# A nanobody against the helices of a ferritin-like protein

The target is a ferritin-like domain-containing protein from Methylorubrum. The site lies on its helices, where an exposed patch of backbone at G50 and G51 is surrounded by polar, charged and hydrophobic side chains.

Target sequence: MSAPGSLKDVYLDEMKDLWSANDQMTRAVQQLSDQASEPKLKQMLQDAVGGIGKHTDILKSLIEENGGTTSPEHCKGMEGLVTEALKHGIKEAPSDGRLRDVQIIAQYQRMSHYGLAGFGSAAAYAKALGKTDQESKLKTAVSEIYKGDEFASRLAESVERAAA

Starting nanobody, 122 residues: QVQLVESGGGLVQPGGSLRLSCAASGFTISNFAVGWYRQAPGKQRELVARFYNSSTTKYADSVKGRFTISGDNAKNTVYLQMNSLKPEDTAVYYCNAREFFKGLLDDEYDYWGQGTQVTVSS

A model of the two together, with the target as the first chain:
Amino acid sequence: MSAPGSLKDVYLDEMKDLWSANDQMTRAVQQLSDQASEPKLKQMLQDAVGGIGKHTDILKSLIEENGGTTSPEHCKGMEGLVTEALKHGIKEAPSDGRLRDVQIIAQYQRMSHYGLAGFGSAAAYAKALGKTDQESKLKTAVSEIYKGDEFASRLAESVERAAA
Amino acid sequence: QVQLVESGGGLVQPGGSLRLSCAASGFTISNFAVGWYRQAPGKQRELVARFYNSSTTKYADSVKGRFTISGDNAKNTVYLQMNSLKPEDTAVYYCNAREFFKGLLDDEYDYWGQGTQVTVSS
Repeated sequence: MSAPGSLKDVYLDEMKDLWSANDQMTRAVQQLSDQASEPKLKQMLQDAVGGIGKHTDILKSLIEENGGTTSPEHCKGMEGLVTEALKHGIKEAPSDGRLRDVQIIAQYQRMSHYGLAGFGSAAAYAKALGKTDQESKLKTAVSEIYKGDEFASRLAESVERAAA
Repeated sequence: QVQLVESGGGLVQPGGSLRLSCAASGFTISNFAVGWYRQAPGKQRELVARFYNSSTTKYADSVKGRFTISGDNAKNTVYLQMNSLKPEDTAVYYCNAREFFKGLLDDEYDYWGQGTQVTVSS
């Protein structure tokens, strides 16, 4: 793989990376939802699978619109985040459901922030390329990721107090 | 004003088919996980199927292979196709909508319809 030669290439590469990242995150979040103890956390993770899927569909559509092929590159960044999430939330998770939930929320938020940064960068690239409609779709995804992160933070506070 | 309206329930013989509809107004179904629950007399409400998008759906084990959930964004409607119906499928069927990413006021994003009766008997 050669270095990108244009901002359009950087933009396409970012979206392909995010597609791979979202696929990996979806599988991890599904497994974490099975391990979650708190009903609201379990529901949040299950519903987020749908939202991540919506964001992936946006990425596929935009890649096609820009003449790119849907040939995703494996995202090693998210692979590392998923490895940590499954380690702490499943493999080496505390037996206490409240402590396990604290770990699951932290790992979910780390994976979400990878997407937040990526979709934000992609939106900025779309803006610089004059692709206003594409920028708008990516900014909507950013807003939705941020909204989910705020809810996760509130839930974390509640679970942490109960575990203290 | 958010509203979910179920239709398509009724009386049907074992082995028969019905298609339930859940028409949404006041929001766009493409931003929500839309599902069907059912409640038989004296039992707890249980998930039957949930539609996230055309490639992501969930089914209760008891209905897999017999029921199919689908969405039509143009009509803002989610359907439940119920085939090979059994007496055990008799229940009130409720449509439910949940935002993919909950806001700080989470009870505003968990909406229910009034329900539609499905009765499977000879």

Every structure and binding change described here was computed, and none was observed experimentally. Numbering runs sequentially along each chain rather than following an antibody scheme, and all edits were made in the binder.

At the start, CDR3 supplied most of the contacts. Binder R98 and E99 formed salt bridges with target D47 and K147. Binder F100 and F101 covered target G51 and its surroundings, while binder K102 and L104 reached target F151 and R154, respectively. This design was the first current lead.

## The loops around the glycine patch

Next to the current lead, the N31→D + Y52→K candidate was predicted to bind far worse. Binder N31 in CDR1 had hydrogen-bonded to target K54, and binder Y52 in CDR2 had rested on target G50. Aspartate could in principle pair with K54, but lysine offers no flat face to a glycine. No reliable pose emerged to separate these effects.

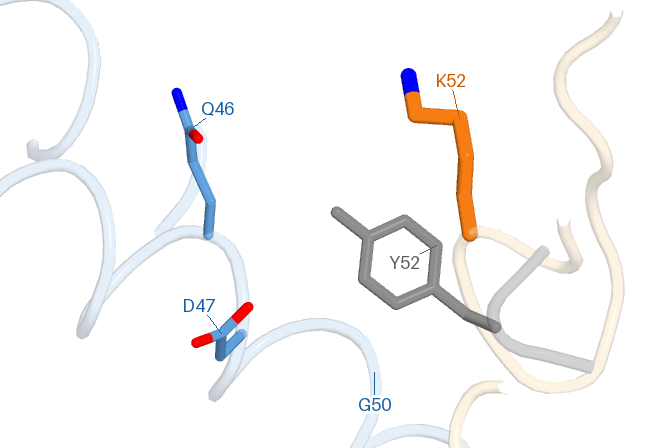
Y52→K near target Q46, D47 and G50, with the old side chain gray, the new one orange and target residues blue, as in every close-up. Dashes in these pictures mark polar contacts in a single prediction; the text goes by what most predictions agree on, which may be fewer bonds.

With K102→Y + G103→K in CDR3, modelled binding was weaker. Binder K102 had lain against target F151, and binder G103 had grazed target K147. The new lysine may have met repulsion there or restricted the loop, though the candidate's placement was too uncertain to tell.

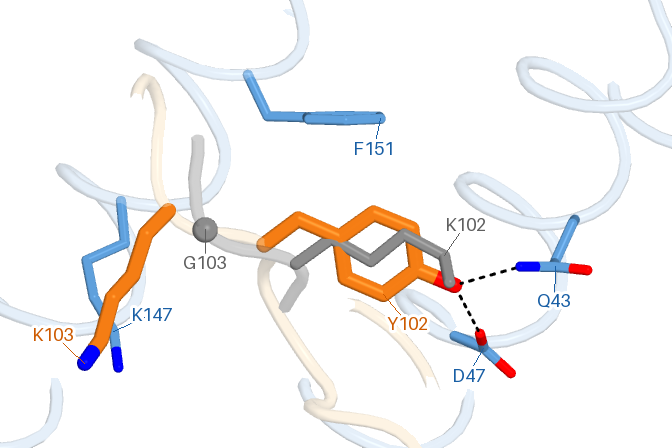
K102→Y + G103→K with target Q43, D47, K147 and F151.

Following S30→Q + F100→N, the binder was expected to hold far less tightly. Binder S30 in CDR1 had only brushed target K54, whereas binder F100 had covered target G50, G51 and K54. Glycines leave a helix surface open to a broad ring, so losing one was a plausible cause, although no dependable pose confirmed it.

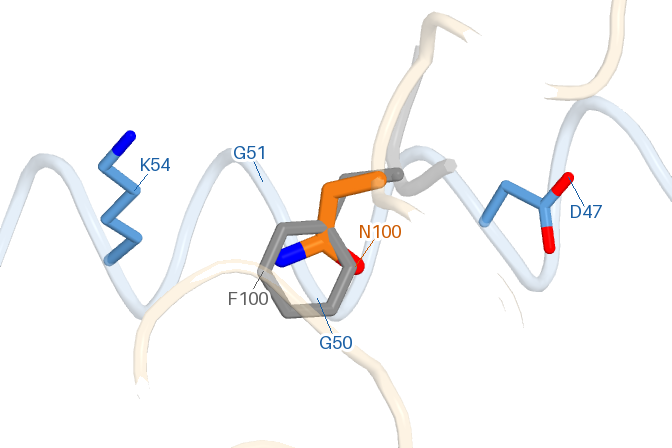
F100→N beside target D47, G50, G51 and K54.

Against the current lead, F32→Y + K102→L gave much weaker predicted binding. Binder F32 in CDR1 had made no steady target contact, and leucine at 102 removed a charge beside target F151 while retaining hydrocarbon bulk. The complex could not be placed with confidence, and the old contacts did not explain the loss.

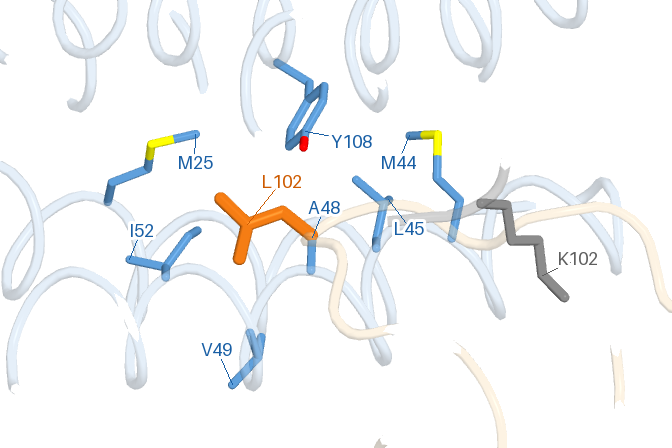
K102→L, laid onto the earlier design's pose, with target M25, M44, L45, A48, V49, I52 and Y108.

Once N53→F + D106→K were in place, the model suggested poorer binding. Binder N53 in CDR2 had skimmed target G50, G53, K54 and D57, while binder D106 in CDR3 had no lasting contact. A large ring may have suited that partly charged edge badly, or the charge reversal may have disturbed CDR3. The pose remained unresolved.

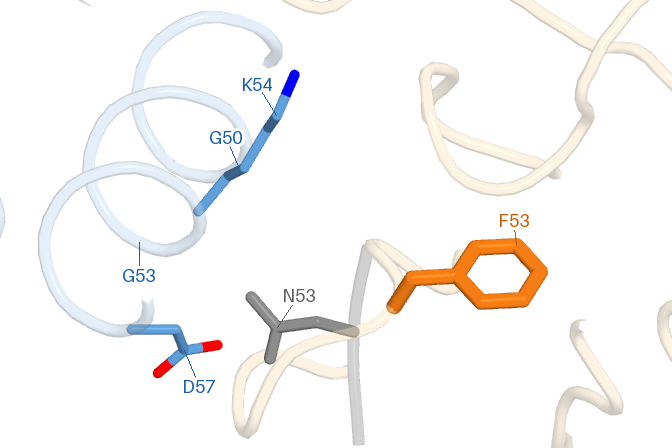
N53→F, laid onto the earlier design's pose, near target G50, G53, K54 and D57.

After Y52→F + Y109→D, the predicted grip loosened. Phenylalanine preserved the ring that had met target G50, removing only its hydroxyl. Binder Y109 in CDR3 had no steady target contact but might have supported the loop. Without a trustworthy pose, neither edit could be singled out.

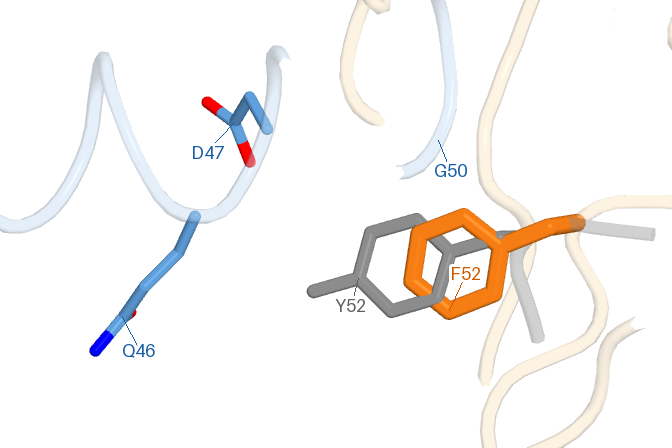
Y52→F near target Q46, D47 and G50.

## The charged contacts and their neighbors

Compared with the current lead, K58→L + R98→L was computed to bind far worse. Binder K58 in CDR2 had lightly touched target Q46. Binder R98 had packed against target Q43 and D47, hydrogen-bonding to the first and forming a salt bridge with the second. Leucine can make neither polar bond, a likely cost, though the model found no convincing pose.

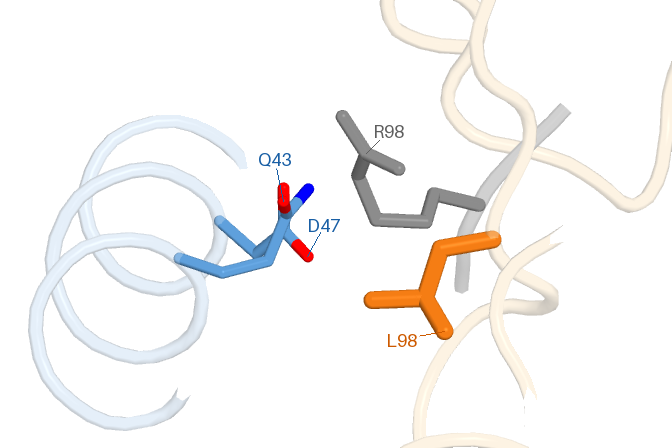
R98→L beside target Q43 and D47.

With E99→F + D106→W, modelled binding fell sharply. Both edits exchanged CDR3 acids for large aromatics, removing the partner of target K147 at binder position 99 and adding bulk at 106, which had not engaged the target. Lost charge pairing or a reshaped loop could have been responsible, but no pose was reliable.

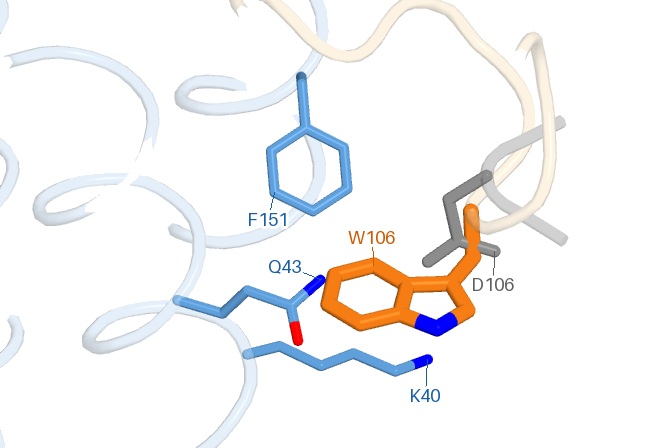
D106→W near target K40, Q43 and F151.

Following Y52→N + G103→F, the binder was expected to attach much more weakly. The ring over target G50 disappeared, and a bulky one replaced the binder glycine next to target K147. Lost packing and a crowded loop were both plausible, with no settled pose to distinguish them.

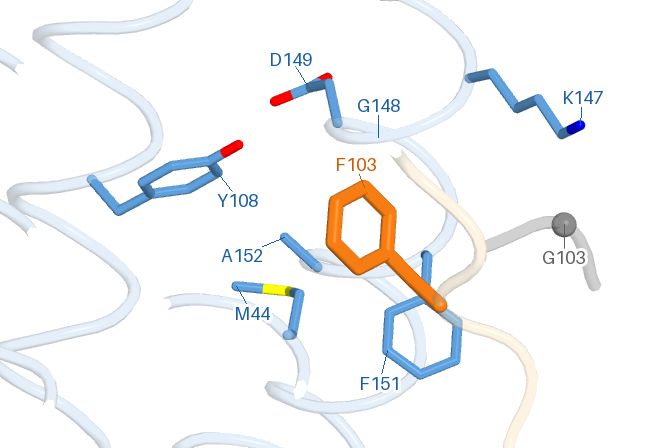
G103→F, laid onto the earlier design's pose, with target M44, Y108, K147, G148, D149, F151 and A152.

Next to the current lead, R98→M + K102→E was predicted to bind far worse. Methionine kept a long side chain but could not replace arginine's salt bridge to target D47. Glutamate reversed the charge beside target F151. The placement was again doubtful, although the result fitted a need for arginine at binder position 98.

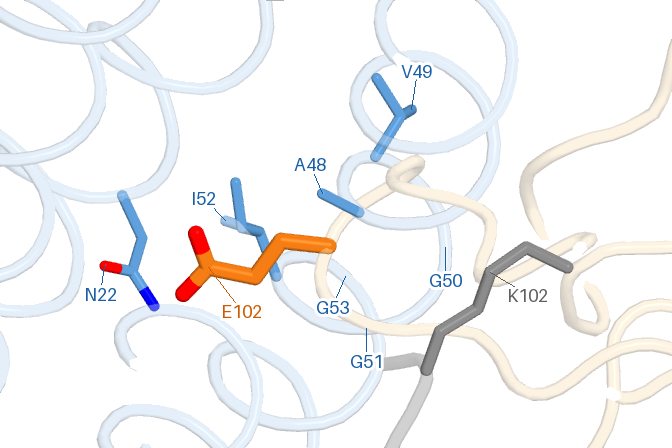
K102→E, laid onto the earlier design's pose, with target N22, A48, V49, G50, G51, I52 and G53.

## The CDR2 flank and the central helix

With V34→I + T56→F in place, the binder bound far better in the model. Binder position 34 in CDR1 had no steady target contact before or after. In CDR2, T56 had scarcely reached target V49, whereas F56 packed against target Q30, Q46 and V49. Binder Y52 also gained packing on target D47, and binder K58 on target Q46.

The ring probably filled space that threonine had left open, covering the valine and the glutamines' methylene groups. An indirect contribution from I34 could not be excluded. Both edits were carried forward in the new current lead.

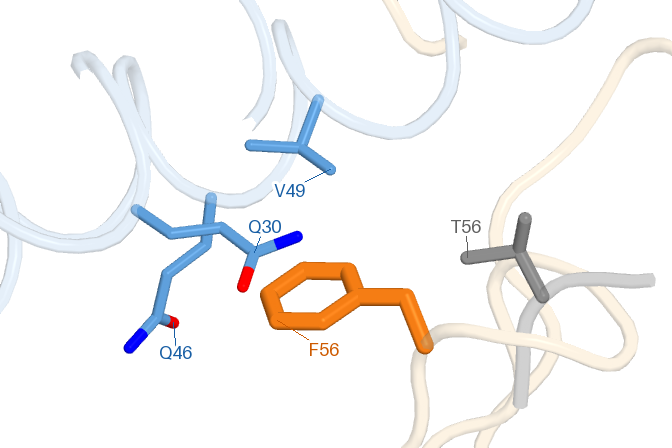
T56→F with target Q30, Q46 and V49.

After R98→Y + L105→F, predicted binding was far weaker than that of the new lead. Binder Y98 hydrogen-bonded to and packed on target Q43 and D47, but the salt bridge was gone. Binder F105 reached target F151 and R154, where leucine had made no steady contact. Binder Y52 gained a hydrogen bond to target Q46, and binder L104 met target M44. These additions apparently could not replace the charge pair, although F105 might have carried its own cost.

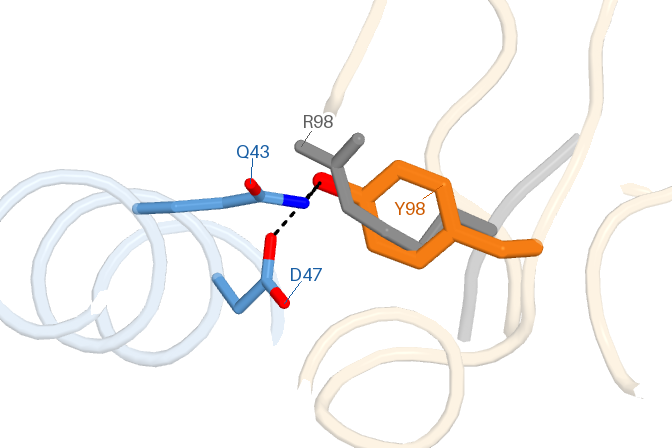
R98→Y beside target Q43 and D47.

Relative to the current lead, N31→D + R98→I was computed to bind far worse and had no credible pose. Binder N31 had been packing on target K54. Any attraction aspartate offered there came alongside the loss of arginine's bonds to target Q43 and D47, which isoleucine cannot make.

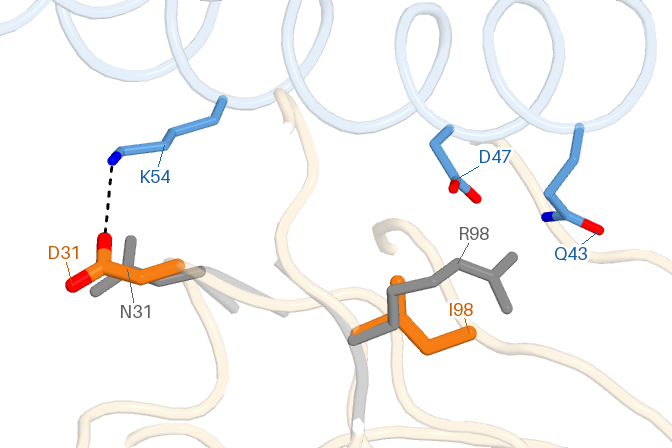
R98→I + N31→D with target Q43, D47 and K54.

## The CDR3 tip and the aromatic contacts

With G103→P + L105→F, the model indicated weaker binding. Binder P103, like the glycine, only grazed target K147 and F151. Binder F105 gained packing on target K40, F151 and R154, and binder Y52 hydrogen-bonded to target Q46, but the salt bridge from binder E99 to target K147 was lost. Proline may have constrained the loop unfavorably, though its effect was not isolated.

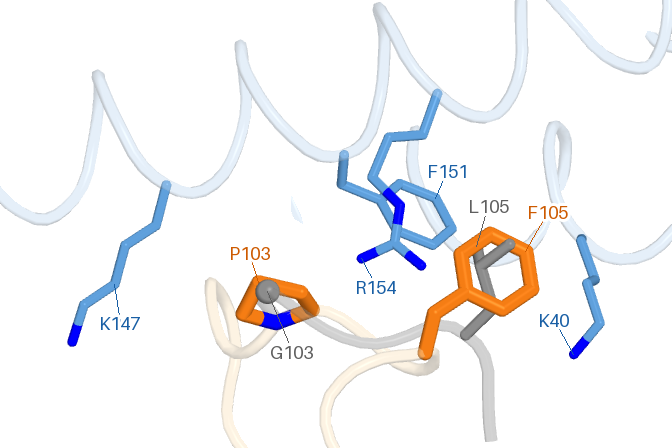
L105→F + G103→P with target K40, K147, F151 and R154.

Following F56→D + G103→W, the binder was expected to hold much less tightly. A small acid replaced the ring covering target Q30, Q46 and V49, and tryptophan replaced the glycine near target K147 and F151. Charge beside a valine and crowding in CDR3 were both possible penalties, but the pose was undetermined.

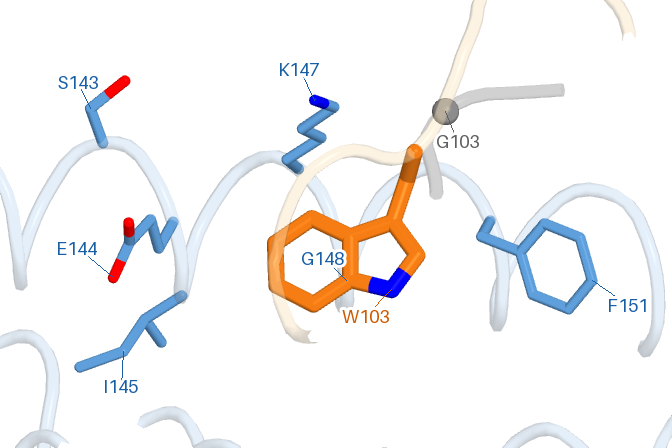
G103→W, laid onto the earlier design's pose, with target S143, E144, I145, K147, G148 and F151.

Next to the current lead, F56→H + F100→H was predicted to bind far worse. Binder H56 touched target T26 and V49 but lost target Q30 and Q46. Binder H100 stayed on target G50 and G51 and hydrogen-bonded to the backbone of target D47, yet gave up packing on D47 and K54. The smaller, more polar rings seemed to cover these surfaces less well.

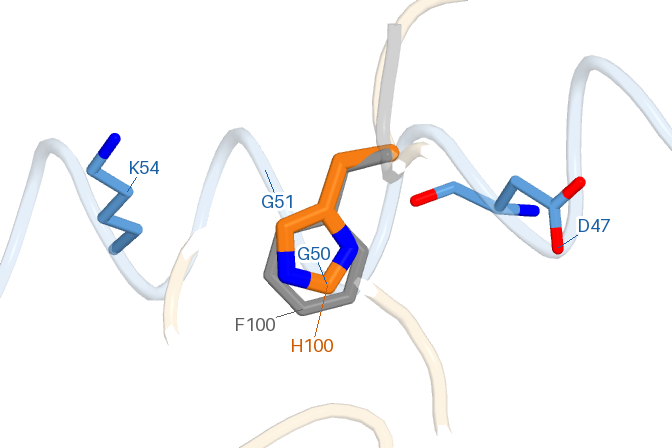
F100→H with target D47, G50, G51 and K54.

With K102→L + D110→Y in CDR3, modelled binding improved. Binder K102 had by then only brushed target K147 and F151, whereas L102 packed on K147. Binder position 110 had no steady contact in either form. Binder Y52 gained a hydrogen bond to target Q46, and binder L104 packed on target Q43. Binder E99, however, lost its bridge to target K147 and sat near the like charge of target E144.

Leucine may have suited the hydrocarbon stem of K147 better than another lysine did. Yet K102→L had also appeared in a much poorer candidate, with F32→Y and an earlier lead, so it could not take sole credit. Both edits were retained.

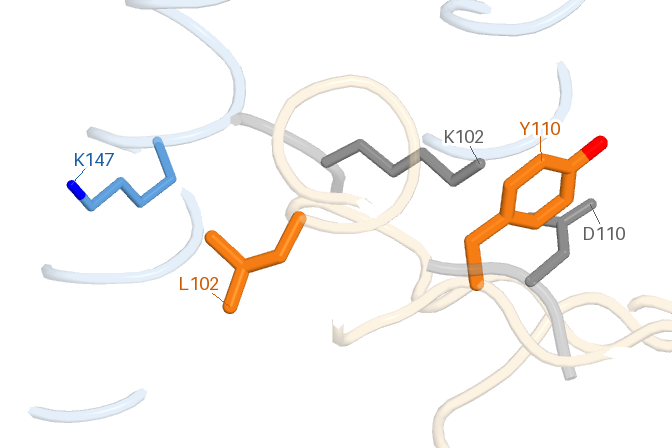
K102→L + D110→Y with target K147.

## The assembled interface

This last candidate was the best overall. Carrying V34→I + T56→F + K102→L + D110→Y, it had a confidently modelled interface and was predicted to bind far better than the start.

Final sequence: QVQLVESGGGLVQPGGSLRLSCAASGFTISNFAIGWYRQAPGKQRELVARFYNSSFTKYADSVKGRFTISGDNAKNTVYLQMNSLKPEDTAVYYCNAREFFLGLLDDEYYYWGQGTQVTVSS

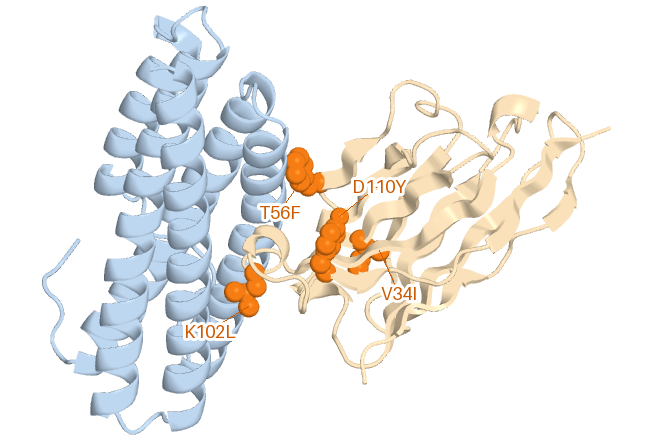
The final complex, with the target pale blue, the binder pale orange and side chains differing from the start as orange spheres.

The predictions favored broad hydrophobic rings on the central helix: binder F56 over target Q30, Q46 and V49, and binder F100 over target D47, G50 and G51. Binder F101, never varied, extended this cover to target H55 and E144. They also favored arginine at binder position 98, paired with target D47. Every candidate replacing it fared far worse, although each carried another edit.

Around this core, the preferred model had binder Y52 hydrogen-bonded to target Q46, binder N31 to target K54, and binder K58 paired with target D34. Binder leucines 102, 104 and 105 covered the region around target M44, K147 and F151. The salt bridge from binder E99 appeared dispensable in that setting.

With the caution that all edits came in pairs, the predictions argued against neutral residues at binder position 98, smaller polar ones at 56 and 100, and replacing Y52 or G103. They favored preserving the central charge pair and aromatic cover over adding contacts at their expense.